Nanobody variants against a RelE/ParE family toxin

The target was a RelE/ParE family toxin from a type II toxin-antitoxin system of Microbacteriaceae, possibly a single domain of the protein. Its modeled binding site was mostly helical, with some adjoining loops, and mixed nonpolar side chains with charged ones.

Target sequence: MIQTFAENDTERVWQRVHVRKFGPDLQRIANRKLLILDAAETINDLRVPPGNRLEQLQGNRKDQHSIRVNDQWRICFTWTPAGPIDVEITDYH

Starting nanobody: QLQLVESGGGLVQAGGSMRLSCAASRNFNTPYLGWHRQAPGKQRELVAKIYLGRTGYADSVKGRFTISRDNTKNTVYLQMNSLKVEDTAVYYCAALDADEDSAYWGQGTQVTVSS

All structures here were computed rather than measured, so every effect on binding is a prediction. Residues are numbered sequentially along each chain, not by an antibody scheme. Each mutant was compared with the parent, meaning the best design up to that point.

1. The first mutant combined T55H in CDR2 with A98Q in CDR3. Binder Thr55 had only grazed target Glu41, and Ala98 had grazed target Arg32. The pair was predicted to be harmless but no help, and the parent was kept. His55 stayed at the fringe of Glu41 and Gln98 found no steady partner, suggesting that little had been at stake.

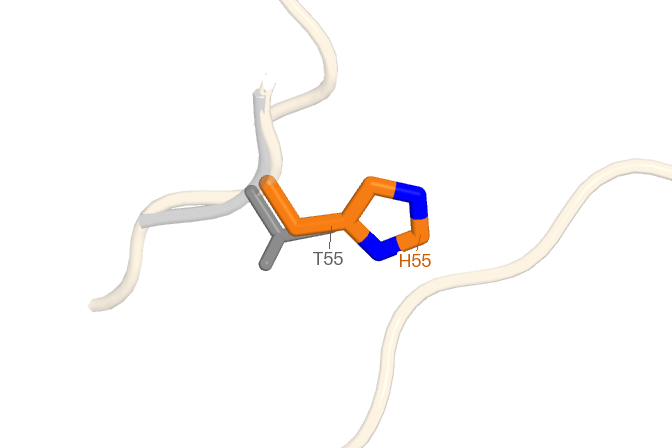
The T55H replacement is shown with the old side chain gray and the new one orange; target residues, blue in the close-ups, are here too distant to be drawn. Only one of the repeated predictions is pictured each time, with dashes for its possible hydrogen bonds; some don't hold up in repeat predictions, and the text doesn't count them.

2. Y51F in CDR2 came with S102G in CDR3. Tyr51 had rested against target Ala39, Ala40 and Asp45, while Ser102 had packed against target Arg28 and hydrogen-bonded to it. This mutant was a better predicted binder and became the parent. Phe51 kept the same neighbors, so the hydroxyl appeared dispensable, while Gly102 only brushed Arg28 and Arg32. A less polar ring may have suited the alanines, or glycine may have eased the loop's fit.

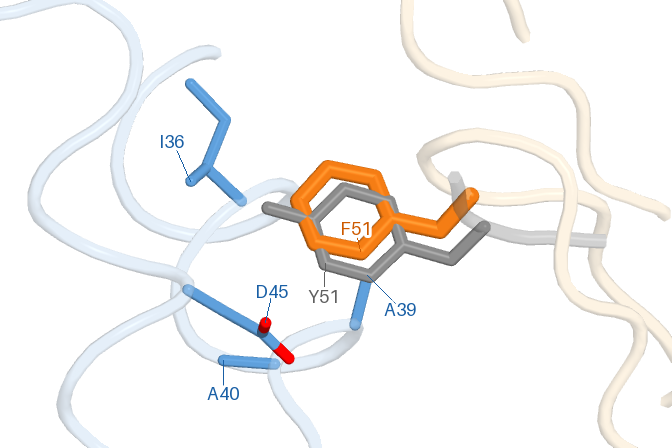
Y51F is shown with target Ile36, Ala39, Ala40 and Asp45.

3. K49M in CDR2 was paired with A103E in CDR3. Lys49 had touched target Ala39 and hydrogen-bonded to its backbone, and Ala103 had lain against target Arg32. The calculation disfavored the mutant, and it was dropped. It could not be placed reliably on the target. Methionine cannot donate lysine's hydrogen bond and glutamate needs more room than alanine, but neither could be singled out as the cause.

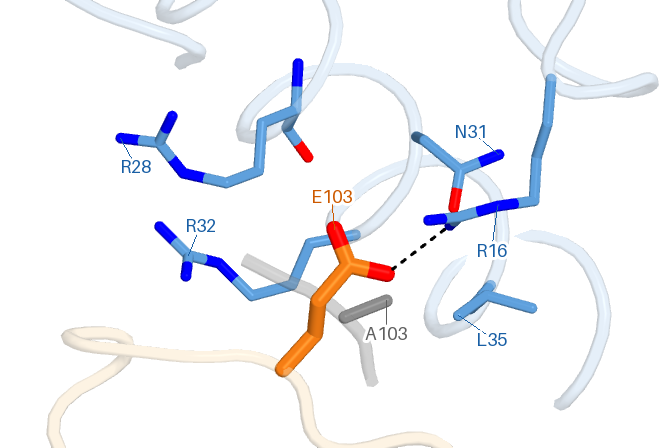
A103E is shown with target Arg16, Arg28, Asn31, Arg32 and Leu35.

4. Y32I replaced a CDR1 tyrosine that sat against target Leu35 and Ala39. The mutant was predicted to bind far more weakly, so Tyr32 stayed. No dependable binding geometry emerged. The shorter, branched isoleucine probably could not reproduce the way tyrosine fitted this helix.

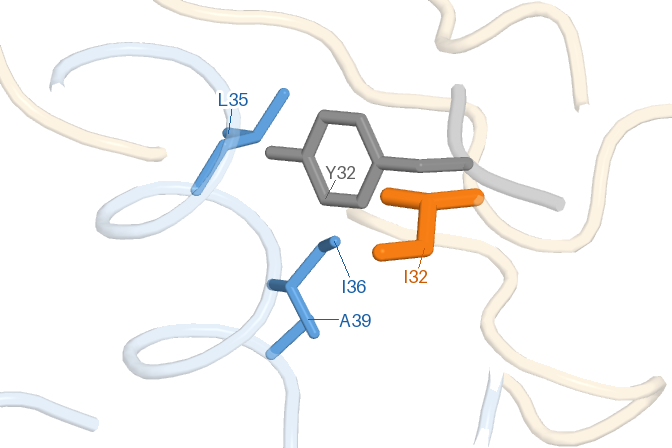
Y32I is shown with target Leu35, Ile36 and Ala39.

5. D99A removed a CDR3 carboxylate that had no lasting contact with the target. Predicted binding was essentially unchanged, and the parent was retained. Ala99 made no lasting contact either, consistent with a side chain outside the working interface.

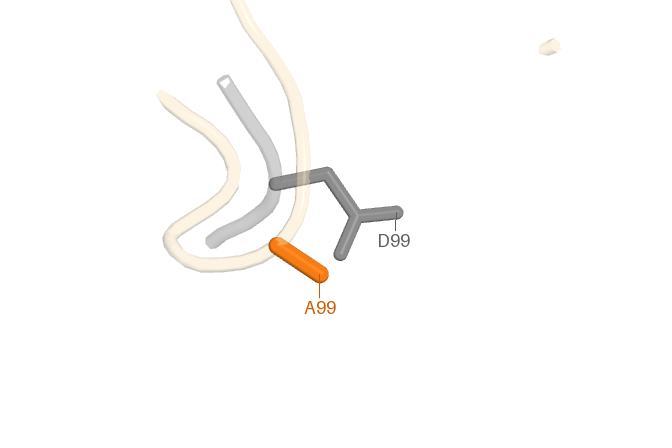
D99A is shown with no target residue near enough to draw.

6. L52A in CDR2 accompanied D101E in CDR3. Leu52 had lightly touched target Asp45 and Val48, and the backbone of Asp101 had hydrogen-bonded to target Arg28. Together the replacements were expected to hurt, and neither was kept. The modeled complex was too uncertain for its contacts to be read. Loss of nonpolar surface at position 52 or an awkwardly long side chain at 101 might have contributed.

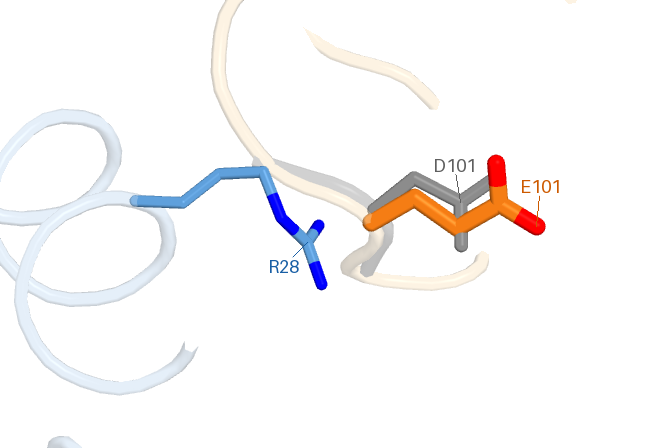
D101E is shown with target Arg28.

7. The next mutant carried F51G and D101R. Phe51 had covered target Ala39, Ala40 and Asp45, and Asp101 had made its backbone hydrogen bond to target Arg28. This was a far poorer predicted binder and was discarded. Its position on the target was unresolved. Deleting the ring plausibly cost packing, and an arginine near Arg28 may have added repulsion, though the effects were not separated.

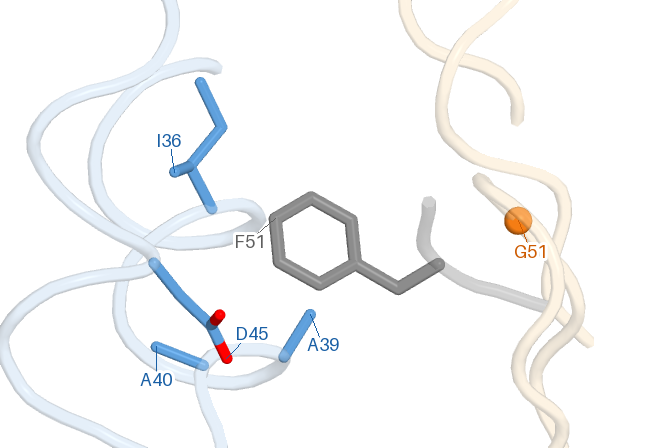
F51G is laid onto the parent's pose, with target Ile36, Ala39, Ala40 and Asp45.

8. K49V was combined with A98Y. Lys49 had packed against target Ala39 and bonded to its backbone, while Ala98 had just reached target Arg32. The calculation strongly favored this mutant, which became the parent. Val49 still touched Ala39 without the hydrogen bond, Tyr98 only skimmed Arg32, and binder Trp105 lost its hydrogen bond to target Asn31. These contacts did not explain the gain. Valine may have avoided the cost of partly burying a charge, but neither replacement was tested alone.

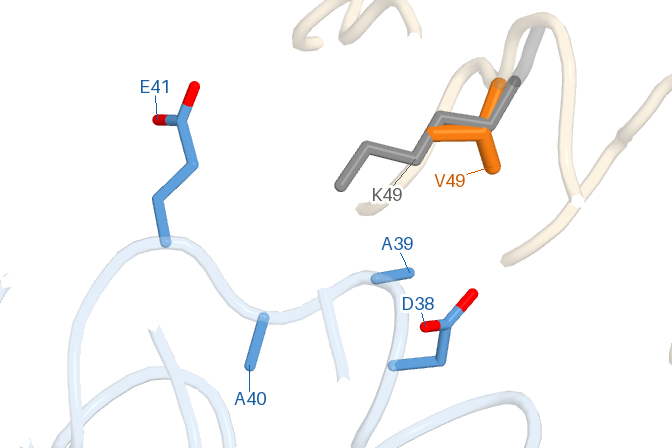
K49V is shown with target Asp38, Ala39, Ala40 and Glu41.

9. A58S added a hydroxyl to a CDR2 residue lying against target Met1. The change was predicted to be neutral and was not carried forward. Ser58 kept the contact, so this spot seemed to accept either small side chain.

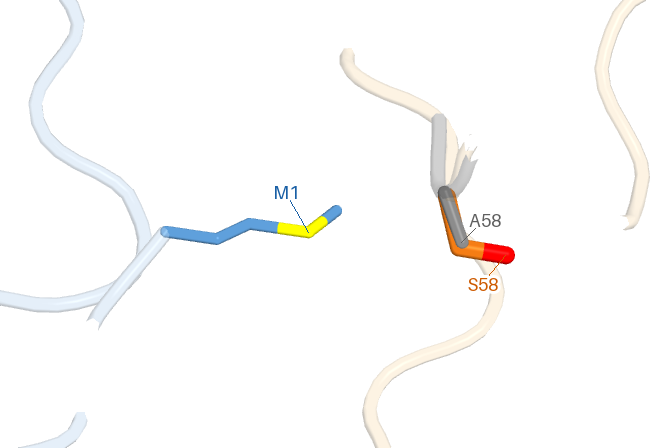
A58S is shown with target Met1.

10. P31L replaced a CDR1 proline that had no steady partner on the target. The mutant was predicted to bind more tightly and became the parent. Leu31 reached target Ile36 and Pro49. Elsewhere, binder Leu96 gained packing against target Leu35, binder Tyr98 settled against target Val48, and binder Trp105 regained its bond to target Asn31. Leucine likely covered an unused nonpolar patch and helped neighboring residues seat.

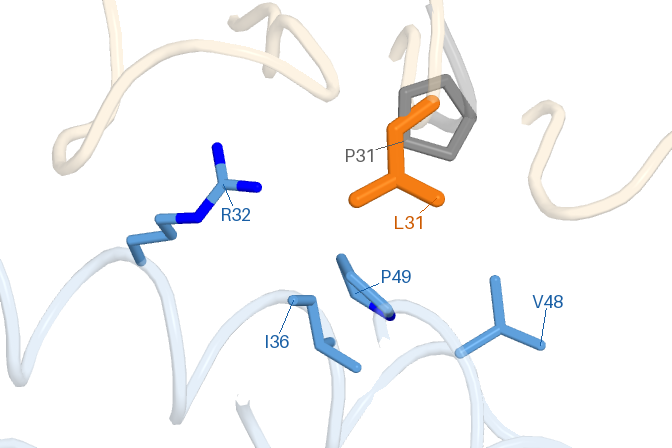
P31L is shown with target Arg32, Ile36, Val48 and Pro49.

11. Y32F removed only the hydroxyl from the tyrosine resting on target Leu35 and Ala39. This was predicted to be very harmful, and the parent stood. No trustworthy arrangement of the complex was found. An aromatic ring alone was apparently insufficient, although Tyr32 had shown no hydrogen bond to the target that would explain this. Its hydroxyl may instead have supported the binder's own loops.

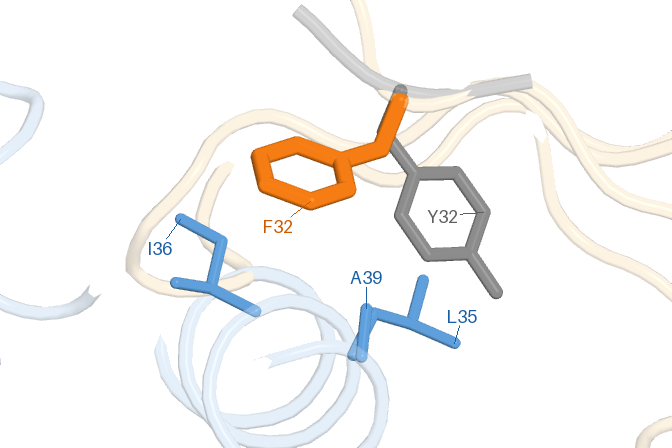
Y32F is laid onto the parent's pose, with target Leu35, Ile36 and Ala39.

12. T55Y put an aromatic side chain where CDR2 Thr55 had grazed target Glu41. The replacement was expected to help and joined the parent. Tyr55 had no persistent target contact, and binder Val49 lost its packing against target Ala39, so the contacts offered no explanation. Any benefit was presumably indirect. Histidine at this position, paired earlier with A98Q, had brought no such gain.

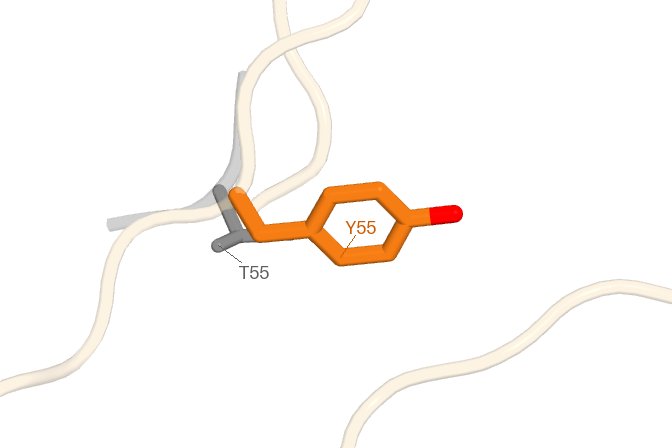
T55Y is shown with no target residue near enough to draw.

13. L52F enlarged a CDR2 leucine that by now packed against target Asp45 and Val48. The mutant was a poorer predicted binder, so leucine remained. Phe52 held on to Val48 but lost Asp45, suggesting that a rigid, flat ring fitted this spot less well.

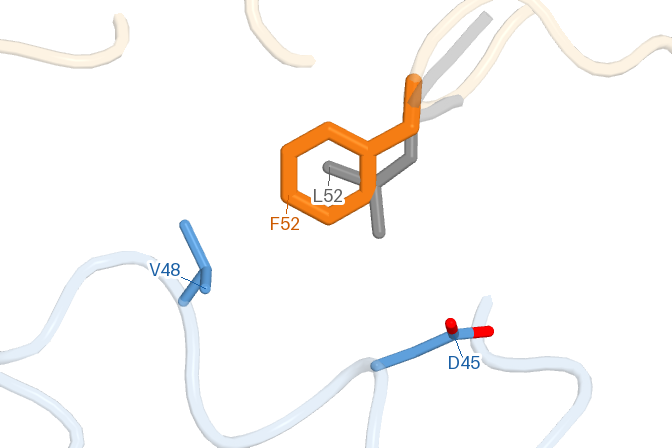
L52F is shown with target Asp45 and Val48.

14. R54S in CDR2 was made together with G102L in CDR3. Arg54 had formed salt bridges with target Glu41 and Asp45, while Gly102 had brushed target Arg28 and Arg32. The pair was disfavored by the calculation and set aside. Ser54 scarcely reached Glu41, Leu102 lay against Arg28, and binder Asp101 lost its packing against target Ile29. The missing salt bridges were a likely cost, though leucine may also have displaced the loop.

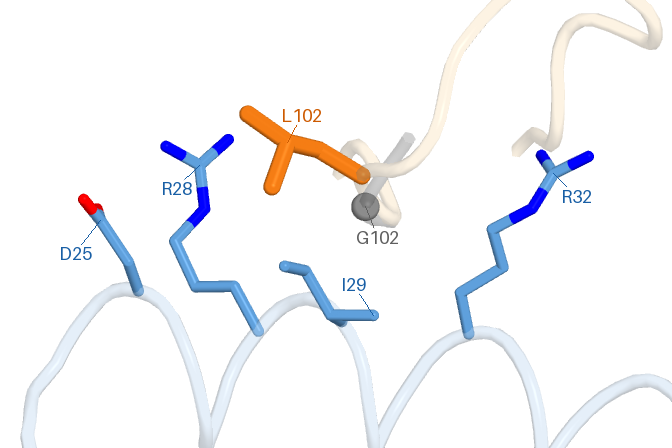
G102L is shown with target Asp25, Arg28, Ile29 and Arg32.

15. E100D and G102I both altered CDR3. The backbone of Glu100 had hydrogen-bonded to target Arg32, and Gly102 had made only glancing contact with target Arg28 and Arg32. The mutant was predicted to bind more weakly and was not kept. Asp100 preserved the backbone bond, and Ile102 packed against target Arg28 and Ile29, so added contact did not guarantee improvement. The loop may have preferred glycine's small size or flexibility, although the shorter acid could also have mattered.

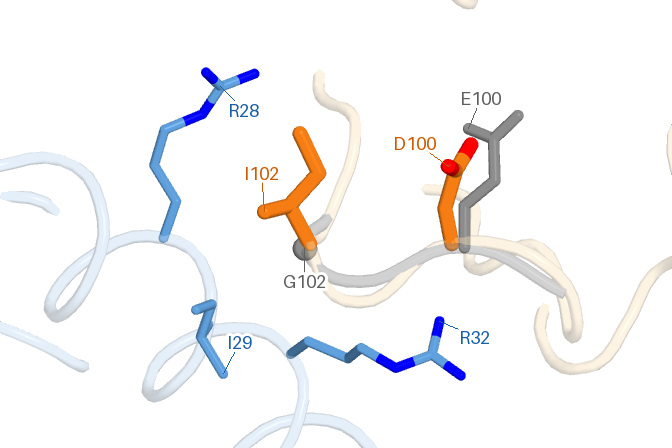
G102I and E100D are shown with target Arg28, Ile29 and Arg32.

16. Y32V placed a small, branched side chain where Tyr32 had met target Leu35 and Ala39. It was expected to hurt greatly, and the parent was unchanged. The model gave no reliable placement for this mutant. Taken with the isoleucine and phenylalanine results, this suggested that the position needed both the ring and the hydroxyl of tyrosine.

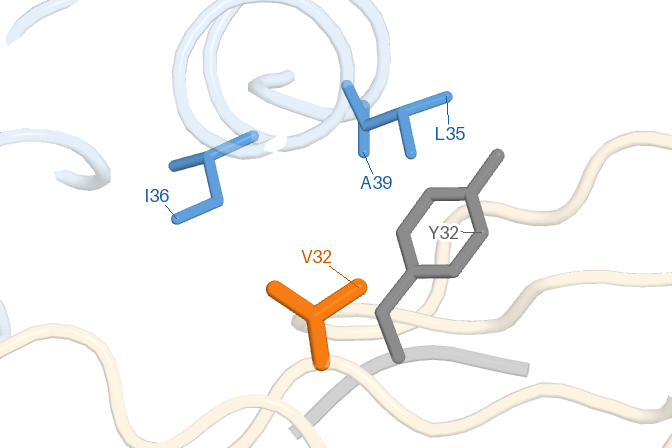
Y32V is shown with target Leu35, Ile36 and Ala39.

The best design overall was mutant 12, which carried P31L, K49V, Y51F, T55Y, A98Y and S102G. It was a far better predicted binder than the starting nanobody, and its interface was modeled with confidence.

Final sequence: QLQLVESGGGLVQAGGSMRLSCAASRNFNTLYLGWHRQAPGKQRELVAVIFLGRYGYADSVKGRFTISRDNTKNTVYLQMNSLKVEDTAVYYCAALDYDEDGAYWGQGTQVTVSS

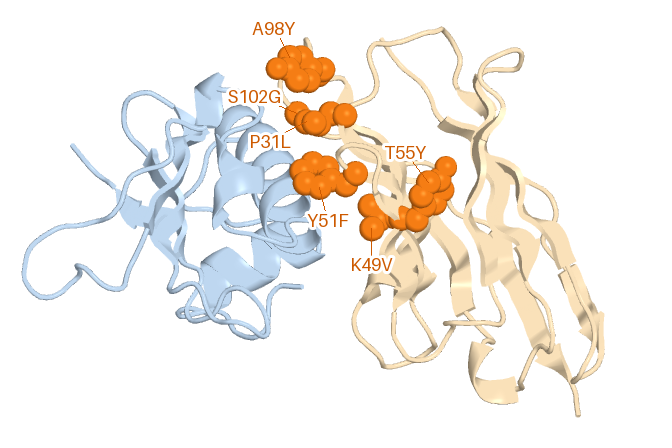
The whole final complex is shown with the target pale blue, the binder pale orange and the side chains that differ from the start as orange spheres.

The predictions favored a binder that covered the target's nonpolar patch of Leu35, Ile36, Ala39, Ala40, Val48 and Pro49. On the binder, that meant tyrosine specifically at 32, leucine at 31 and 52, and a ring at 51, with Leu96 and Tyr98 adding further packing. Beside this patch, binder Arg54 supplied a positive charge for target Glu41 and Asp45. Valine at 49, tyrosine at 98 and glycine at 102 were each favored only as part of a pair, and tyrosine at 55 was favored without an evident contact.

Other contacts completed the modeled interface. The backbones of binder Asp97 and Glu100 hydrogen-bonded to target Arg32. Framework residues His36, Gln43, Arg44 and Leu46 met target Met1, Trp14 and Gln15, while framework Trp105 met target Arg16, Asn31 and Leu35. These framework positions were never varied, so their preferences remained untested.

The calculations argued most clearly against replacing binder Tyr32, even with phenylalanine, and also against a ring at 52. Paired replacements gave less direct warnings against stripping the side chains at 51, 52 or 54, adding bulk at 102, lengthening Asp101, or combining Met49 with Glu103. The small changes tried at 58 and 99 made little predicted difference.